# Fitting a nanobody to a Marivita rhodanese domain

The target, a rhodanese domain-containing protein from Marivita, presents hydrophobic side chains interspersed with polar groups and exposed backbone. A nanobody must cover the greasy patches without leaving the polar atoms it buries short of hydrogen bonds. The structures and binding effects described here, however plausible, are computed rather than measured.

Target sequence: MVSVRRSVIAAAIAAGGSVSAQSAAITENANAFKFSMNGVEMLITRSGPTCPSSCIQPMTPAAGVETLGELEVIAFLQNAVSNGTGLLIDVRMPATFSSGSVPGAVNVPVATFQPENPYRADLLSALGVSNPETSPNFAAAFSLAIFGSGPDDVSARDAIQHLLAAGYPPGKIKYYRAGASTWSALGLNIAVGQ

Starting nanobody: DVQLVESGGGSVQAGGSLRLSCAASGKTFNIFAVGWFRQAPGKEREGVAAGYSIGGRTYYADSVKGRFTVSLDNAENTVYLQMNSLKPEDTALYYCAAARSLLLPILSKDNYRYWGQGTQVTVSS

This is the structural model for those sequences.
């Protein structure tokens, strides 16, 4: 009956195959992954809308940028933020940030990172980059942990990609994908400010 | 919340100096930017000097560059404005302001959420 259960799962998928549904991308270059378990080939696929709109898709924001869970964010706060070498950045709009955010977060709205921003050099300077318009030096730049509202919010990824395009080292950037909504849903406290 | 209280205003002759203080109290731990603004009668409030609470870079209006210096004392939760070579046109009500959000430009009054009630500076000829 174990083989029948595996076959039933695969057969149910196969029986639904007359519908025009297609496997959606899991990553940029893969819409399925497979592995073997006890001689049985297993398949991982995705269904759901094509990104970018309202997309919840497995991802990293870029090569070399670490993705954090809540305990890693707490460790970042206790070490990098507490030591004055890191910033926890909430990229949401100021009104949303003021209504509540992760304790110790500062607000840098995602629009601030846009390449078109005429004050982009001042942003990089605020992040500890020296000579941002001539020969940018990142040695004293803060380590960053960046988040938005939740896993379907692309704002933090966009901010990260803009920082990387400006030359910010990937090893100095971390991504908290789960975001403010998950932090709150897990019962972790919220700092409210105006 | 954050409360800001300015002090150190007063009357001085042209060429003199004053030092303004801004004491911050309350939830100050994630104040990202602090600034000094001034408003003369009948004029719009304008940015004078500002800085980040971290990183140490400071910014000045052209009219005060070389004369005014903003500094932060994080241990005392206090922001200072040293005003030297004062001119009659520096006469204004001076406000301290703070922000938790990095909005640019740093000298725009619209980018600050917390404000003090102001301290008067009067420069006579």
């Amino acid at each position: 009956m174990v083989s029948v259960r595996r076959s039933v799962i695969a057969a149910a998928i196969a029986a639904g195959g007359s519908v025009s549904a297609q496997s959606a991308a899991i990553t940029e270059n893969a819409n399925a992954f497979k592995f073997s378990m006890n001689g049985v080939e297993m398949l991982i696929t995705r269904s759901g809308p094509t990104c970018p709109s309202s997309c919840i898709q497995p991802m990293t924001p870029a090569a070399g940028v670490e993705t954090l869970g809540e305990l890693e964010v707490i460790a970042f706060l206790q070490n990098a933020v507490s030591n004055g070498t890191g910033l926890l950045i909430d990229v949401r709009m100021p009104a949303t940030f003021s209504s509540g955010s992760v304790p110790g977060a500062v607000n840098v709205p995602v629009a601030t990172f846009q390449p078109e921003n005429p004050y982009r050099a001042d942003l990089l300077s605020a992040l500890g980059v020296s000579n941002p318009e001539t020969s940018p030096n990142f040695a004293a730049a803060f380590s960053l942990a960046i988040f938005g509202s939740g896993p379907d919010d692309v704002s933090a990824r966009d901010a990260i990609q803009h920082l990387l395009a400006a030359g910010y080292p990937p090893g100095k950037i971390k991504y908290y994908r789960a975001g403010a909504s998950t932090w709150s849903a897990l019962g972790l406290n919220i700092a409210v400010g105006q | 919340d954050v409360q800001l209280v300015e002090s150190g205003g007063g009357s001085v002759q042209a060429g003199g100096s004053l030092r303004l203080s801004c004491a911050a109290s309350g939830k100050t731990f994630n104040i990202f930017a602090v600034g000094w603004f001034r408003q003369a009668p009948g004029k719009e409030r304008e940015g004078v000097a500002a800085g980040y609470s971290i990183g140490g870079r400071t910014y000045y209006a052209d009219s005060v560059k070389g004369r005014f210096t903003v500094s932060l004392d994080n241990a005392e939760n206090t922001v200072y404005l040293q005003m030297n070579s004062l001119k009659p046109e520096d006469t204004a009500l001076y406000y301290c302001a703070a922000a938790r959000s990095l909005l640019l430009p740093i000298l725009s009054k619209d980018n600050y959420r917390y404000w003090g009630q102001g301290t008067q500076v009067t420069v006579s000829s």

Numbering runs sequentially along each chain, and all substitutions are in the nanobody. Its CDR3 pairs backbone to backbone with the target strand at Asn107, while CDR2 faces the target helix bearing Asp122, Ser125 and Ala126. Each variant is compared with the current lead, initially the starting design.

## I54T, G55S and L104F

In CDR2, Ile54 touches target Phe142 and Gly55 has no steady partner; in CDR3, Leu104 meets target Tyr119, Asp122 and Leu123. The variant is predicted to bind more tightly and becomes the current lead.

Thr54 and Ser55 hydrogen-bond to the backbone of target Ala126 and Ser125, respectively. Thr54 also reaches target Leu87, and Phe104 adds target Thr112. Both polar pairing and fuller packing may contribute.

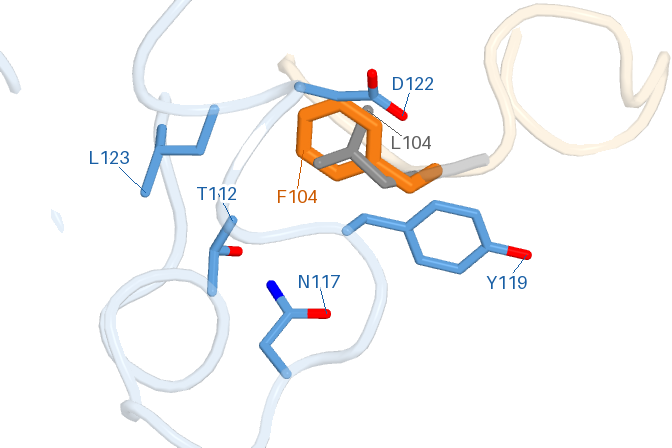
L104F beside target Thr112, Tyr119, Asp122 and Leu123, with the old side chain gray, the new one orange and target residues blue. Each close-up shows one of several predicted models, with close polar atoms joined by dashes; only those that persist from model to model count as bonds in the text.

## S101F

Ser101 in CDR3 rests against target Asn107 and hydrogen-bonds to it. Computed binding goes down sharply with phenylalanine. No reliable complex emerges, but the ring cannot supply that bond and is probably too bulky.

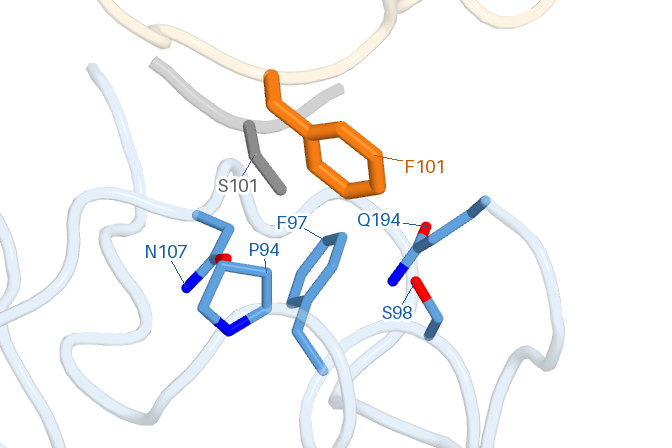
S101F near target Pro94, Phe97 and Asn107.

## F29V, S55D and L103F

Phe29 in CDR1 touches target Gly104, Ser55 bonds to the backbone of target Ser125, and Leu103 contacts target Pro94 and Pro109. Together, the substitutions are predicted to be severely damaging. The binding geometry becomes uncertain, leaving the cause unresolved.

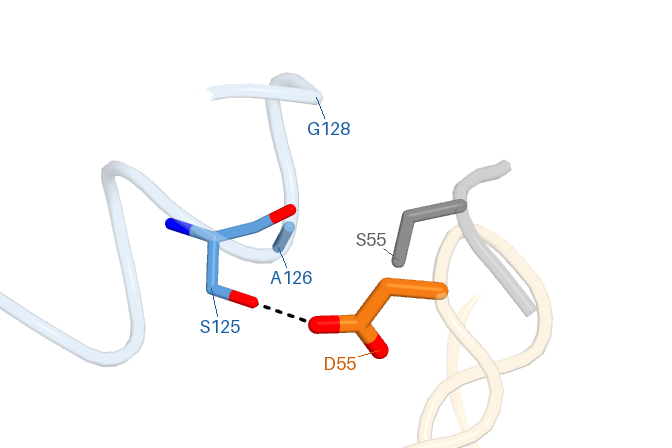
S55D near target Ser125, Ala126 and Gly128.

## S101D

Aspartate replaces the serine bonded to target Asn107, and predicted affinity falls steeply. Asp101 only grazes target Phe97 and Gln194, while binder Phe29, Phe32 and Arg100 lose contacts. Taken with S101F, this suggests a need for a small, uncharged side chain.

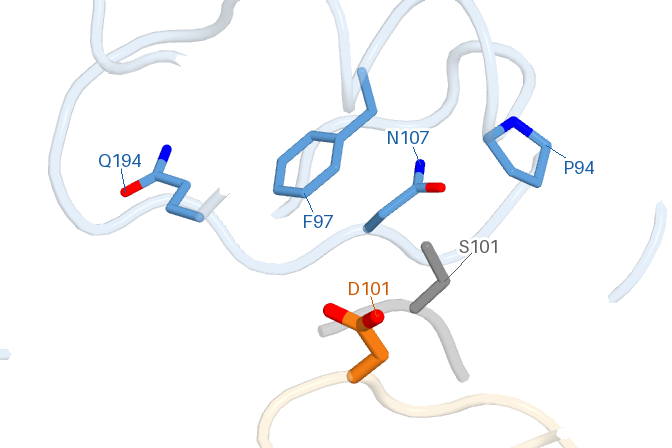
S101D near target Phe97, Asn107 and Gln194.

## T54L, L102Y and R113E

Thr54 bonds to the backbone of target Ala126. In CDR3, Leu102 touches target Val108 and Ala126, and Arg113 brushes target Ser98 and Gln194. This variant is predicted to bind much more weakly.

Glu113 bonds to target Ser98, and Tyr102 reaches target Asp122 and Leu123. However, Phe104 loses those last two partners and Leu54 lacks threonine's bond. The tyrosine may gain its contacts at its neighbour's expense.

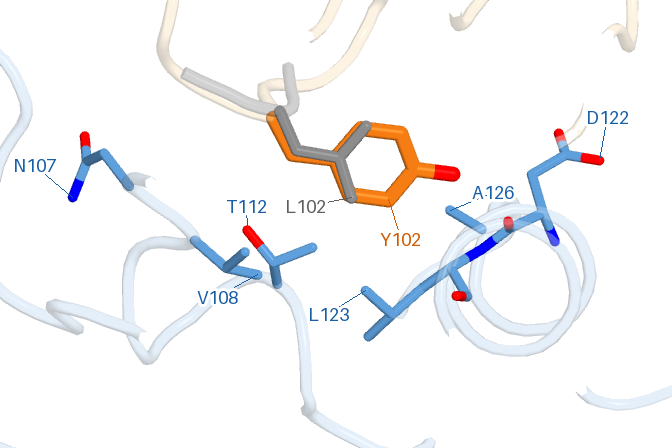
L102Y among target Val108, Thr112, Asp122, Leu123 and Ala126.

## Y52F

Tyr52 in CDR2 lies against target Ala126. Removing its hydroxyl is predicted to be highly beneficial, and this variant becomes the current lead.

Phe52 spans target Asp122, Ser125 and Ala126. The hydroxyl had no steady hydrogen bond to the target, so its removal probably lets the ring settle against the helix without burying an unsatisfied polar group.

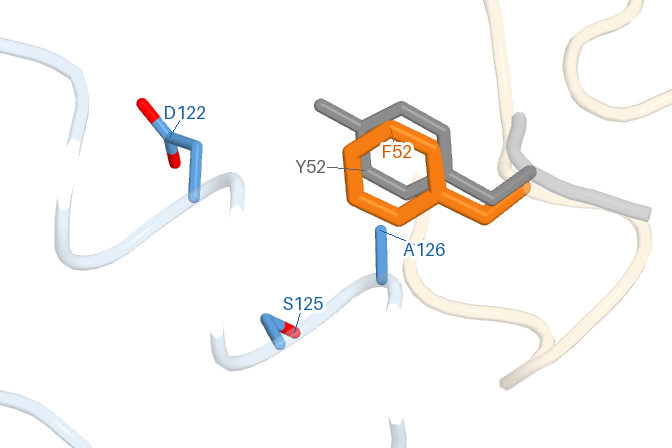
Y52F against target Asp122, Ser125 and Ala126.

## F32L, A33T and A99S

Phe32 in CDR1 contacts target Leu87, Val106 and Val108; Ala33 and Ala99 have no steady target partners. Computed binding goes up, and all three substitutions carry forward.

Leu32 retains only target Val106, while Thr33 and Ser99 make no lasting contact. Binder Phe29 gains target Val81, and Leu102 regains target Ala126. The loops may sit better, though the contacts do not clearly explain the gain.

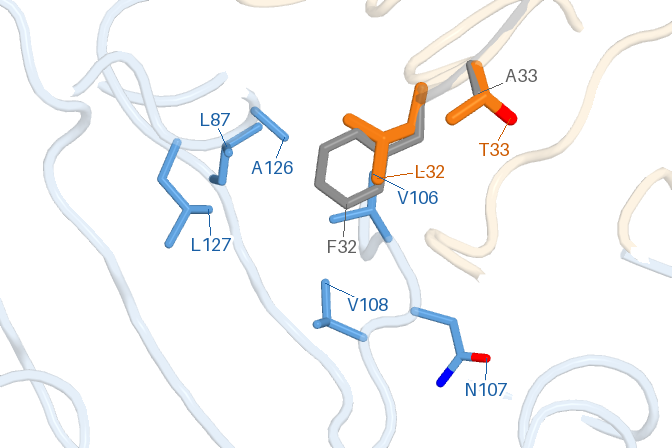
F32L and A33T near target Leu87, Val106 and Val108.

## F29L

Phe29 now touches target Val81 and Gly104. Leucine is predicted to be neutral, so the current lead stands. Leu29 holds neither contact, suggesting that they contribute little.

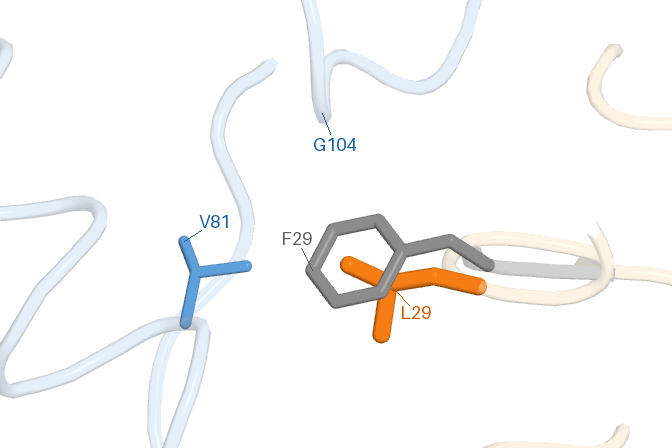
F29L near target Val81 and Gly104.

## R100M

Arg100 in CDR3 lies against target Phe97 and Gln194 and pairs with the backbone of target Asn107. Predicted affinity holds about level, and arginine stays. Met100 preserves all these interactions, so the positive charge appears dispensable.

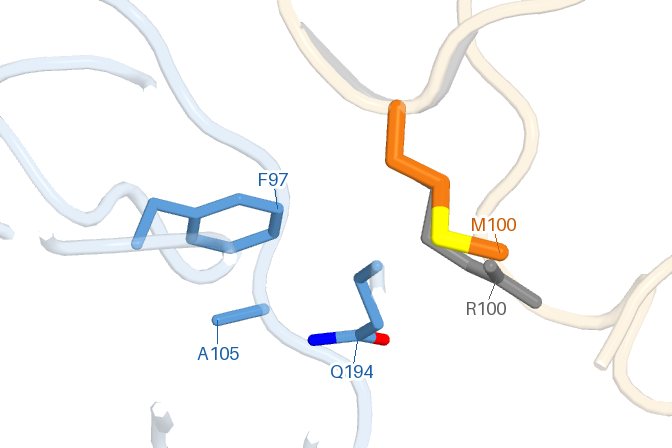
R100M beside target Phe97, Ala105 and Gln194.

## F104S

Phe104 covers target Thr112, Tyr119, Asp122 and Leu123. With serine, the nanobody is predicted to bind far more weakly. Only the Tyr119 contact survives at this position, and the lone substitution implies that hydrophobic bulk matters here.

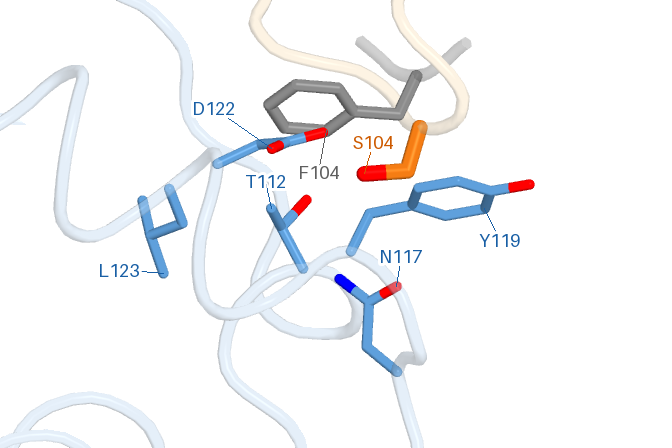
F104S near target Thr112, Tyr119, Asp122 and Leu123.

## S55F, L102V and R113Y

Ser55 bonds to the backbone of target Ser125, Leu102 touches target Val108, Leu123 and Ala126, and Arg113 now bonds to target Ser98, Gly193 and Gln194. The combination is predicted to be deleterious.

Phe55 and Tyr113 trade hydrogen bonds for packing, and the shorter Val102 loses target Leu123 and Ala126. Any of these changes could be responsible.

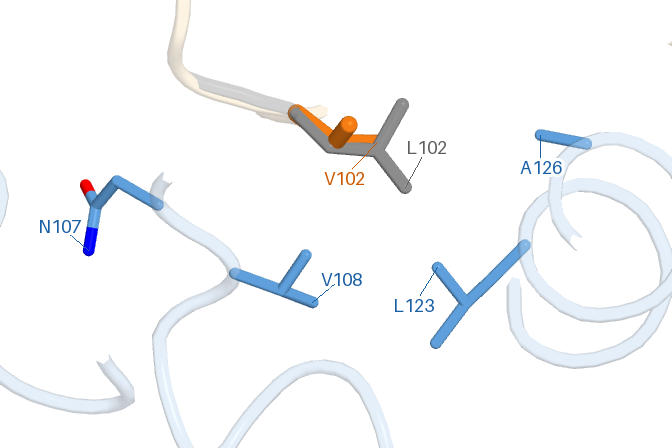
L102V near target Val108, Leu123 and Ala126.

## L32F, F52E and R100F

Leu32 touches target Val106, Phe52 spans the target helix, and Arg100 meets target Phe97 and Gln194. Computed binding goes down a long way.

Phe32 adds target Val108 and Phe100 keeps arginine's contacts, but Glu52 retains only target Ala126. A carboxylate near target Asp122 is a plausible, though unisolated, cause.

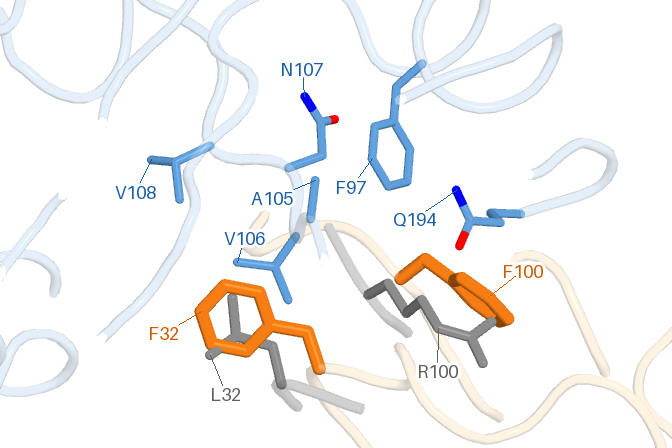
R100F and L32F near target Phe97, Val106, Val108 and Gln194.

## F52Y, T54M and P105L

Phe52 and Thr54 both engage target Ala126, while Pro105 in CDR3 touches target Tyr119. Predicted affinity falls drastically. No dependable arrangement is found, although restoring the hydroxyl at position 52 reverses an earlier predicted gain and probably contributes.

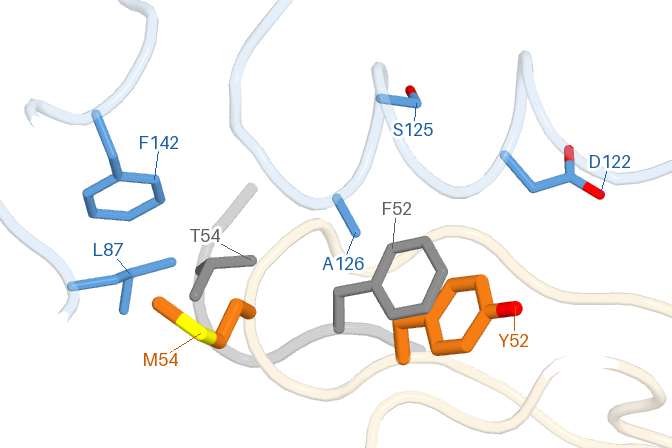
T54M and F52Y near target Leu87, Asp122, Ser125, Ala126 and Phe142.

## F52K, L103I and F104H

Phe52 and Phe104 flank target Asp122, and Leu103 meets target Pro94 and Pro109. These substitutions are predicted to be strongly deleterious.

Ile103 keeps both prolines. Lys52 forms a salt bridge with target Asp122 and His104 hydrogen-bonds to it, but these polar links apparently cannot replace the lost packing.

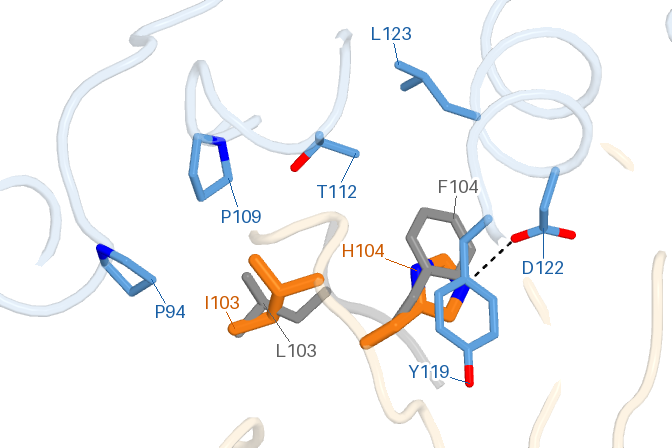
F104H and L103I near target Pro94, Pro109, Tyr119 and Asp122.

## T54V, S55N and R113Y

Thr54 and Ser55 bond to the target helix backbone, and Arg113 to target Ser98, Gly193 and Gln194. The variant is predicted to bind much more weakly.

Asn55 still bonds to the helix, but Val54 loses its hydrogen bond and target Leu87, and Tyr113 merely skims target Pro94. The losses at positions 54 and 113 seem the likelier causes.

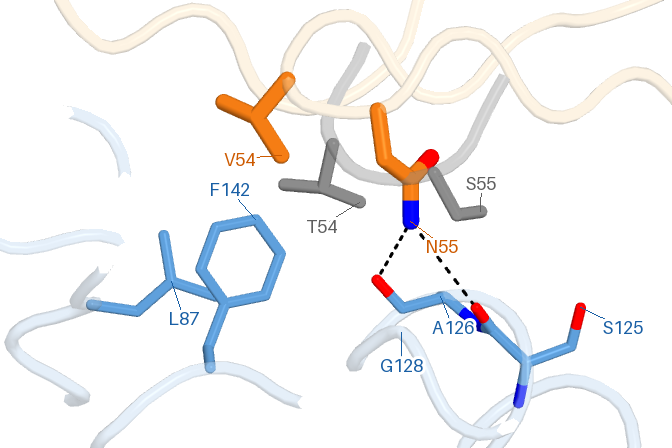
S55N and T54V near target Leu87, Ser125, Ala126 and Phe142.

## R57I, L102V and F104W

Arg57 in CDR2 forms a salt bridge with target Asp122, while Leu102 and Phe104 share target Leu123. Computed binding goes down heavily.

Ile57 touches target Ser125 instead, and neither Val102 nor Trp104 reaches target Leu123. Tryptophan also loses target Thr112, hinting that shape matters as well as size.

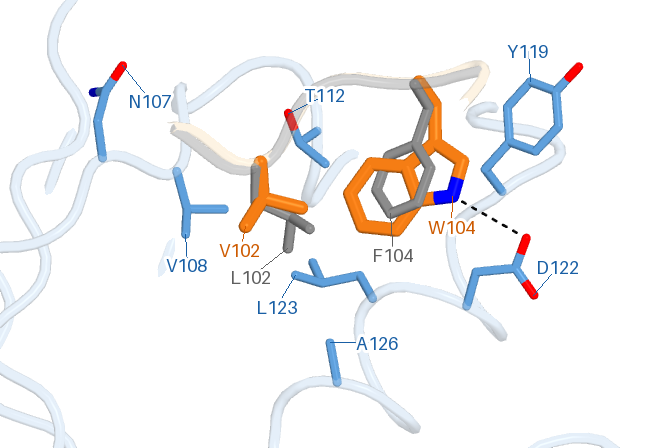
L102V and F104W near target Val108, Thr112, Tyr119 and Leu123.

## L32M, S55N and Y59F

Leu32 touches target Val106, Ser55 bonds to target Ser125, and Tyr59 in CDR2 bonds to target Asp122. The set is predicted to be tolerated, with no clear gain, so the current lead remains.

Met32 adds target Leu87, Asn55 preserves the backbone bond, and Phe59 still touches target Asp122. Tyrosine's hydrogen bond may be expendable, unless the other changes compensate.

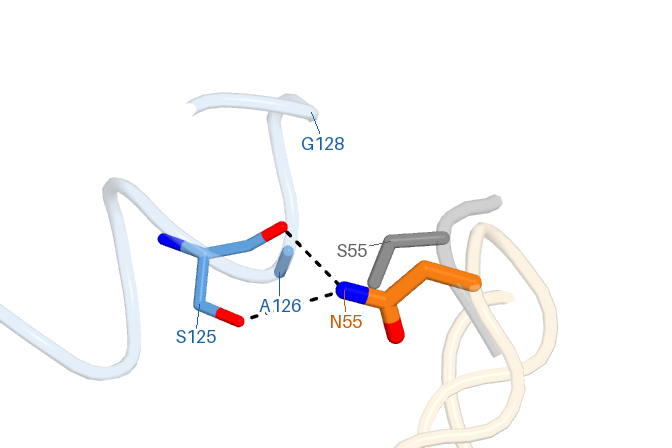
S55N near target Ser125, Ala126 and Gly128.

## F52T, F104R and Y114T

Phe52 and Phe104 lie against the target helix, and Tyr114 in CDR3 bonds to the backbone of target Gly193. The change is predicted to be very damaging.

Thr52 keeps only target Ala126, and Arg104 and Thr114 have no steady partners. Removing both phenylalanine rings probably accounts for much of the loss.

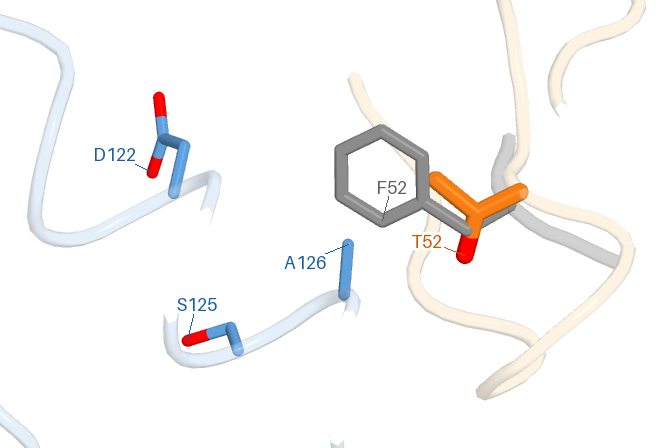
F52T near target Asp122, Ser125 and Ala126.

## What this target wants from a binder

The best design carries F32L, A33T, Y52F, I54T, G55S, A99S and L104F. It is predicted to bind far more tightly than the starting nanobody, with a confidently modelled interface.

Final nanobody: DVQLVESGGGSVQAGGSLRLSCAASGKTFNILTVGWFRQAPGKEREGVAAGFSTSGRTYYADSVKGRFTVSLDNAENTVYLQMNSLKPEDTALYYCAASRSLLFPILSKDNYRYWGQGTQVTVSS

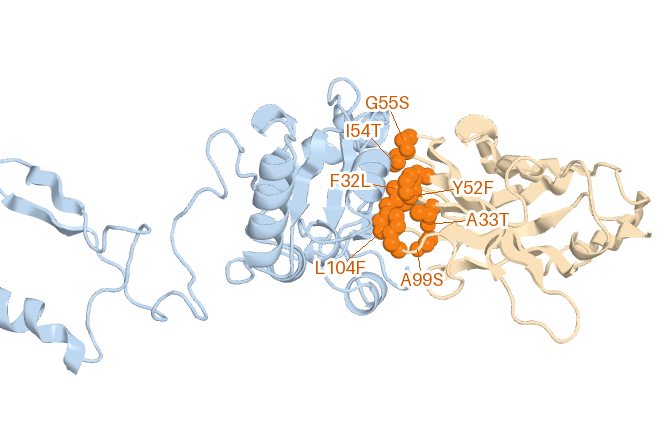
The whole final complex, with the target pale blue, the binder pale orange and side chains that differ from the start shown as orange spheres.

The predictions favor phenylalanine at binder positions 52 and 104, covering the target surface around Tyr119, Asp122, Leu123 and Ala126, and a small serine at 101 bonded to target Asn107. Single substitutions support these three choices.

Combined substitutions give weaker support for Leu102 reaching from the target strand to the helix, Thr54 and a small polar residue at 55 bonding to the helix backbone, and Arg57 and Arg113 supplying peripheral polar links. Binder positions 29 and 100 appear more forgiving, provided the backbone pairing of residues 100 and 102 with target Asn107 persists.

The predictions argue against bulk or negative charge at 101, tyrosine at 52, and exchanging either key phenylalanine for a small or polar residue, even one that offers a new hydrogen bond or salt bridge.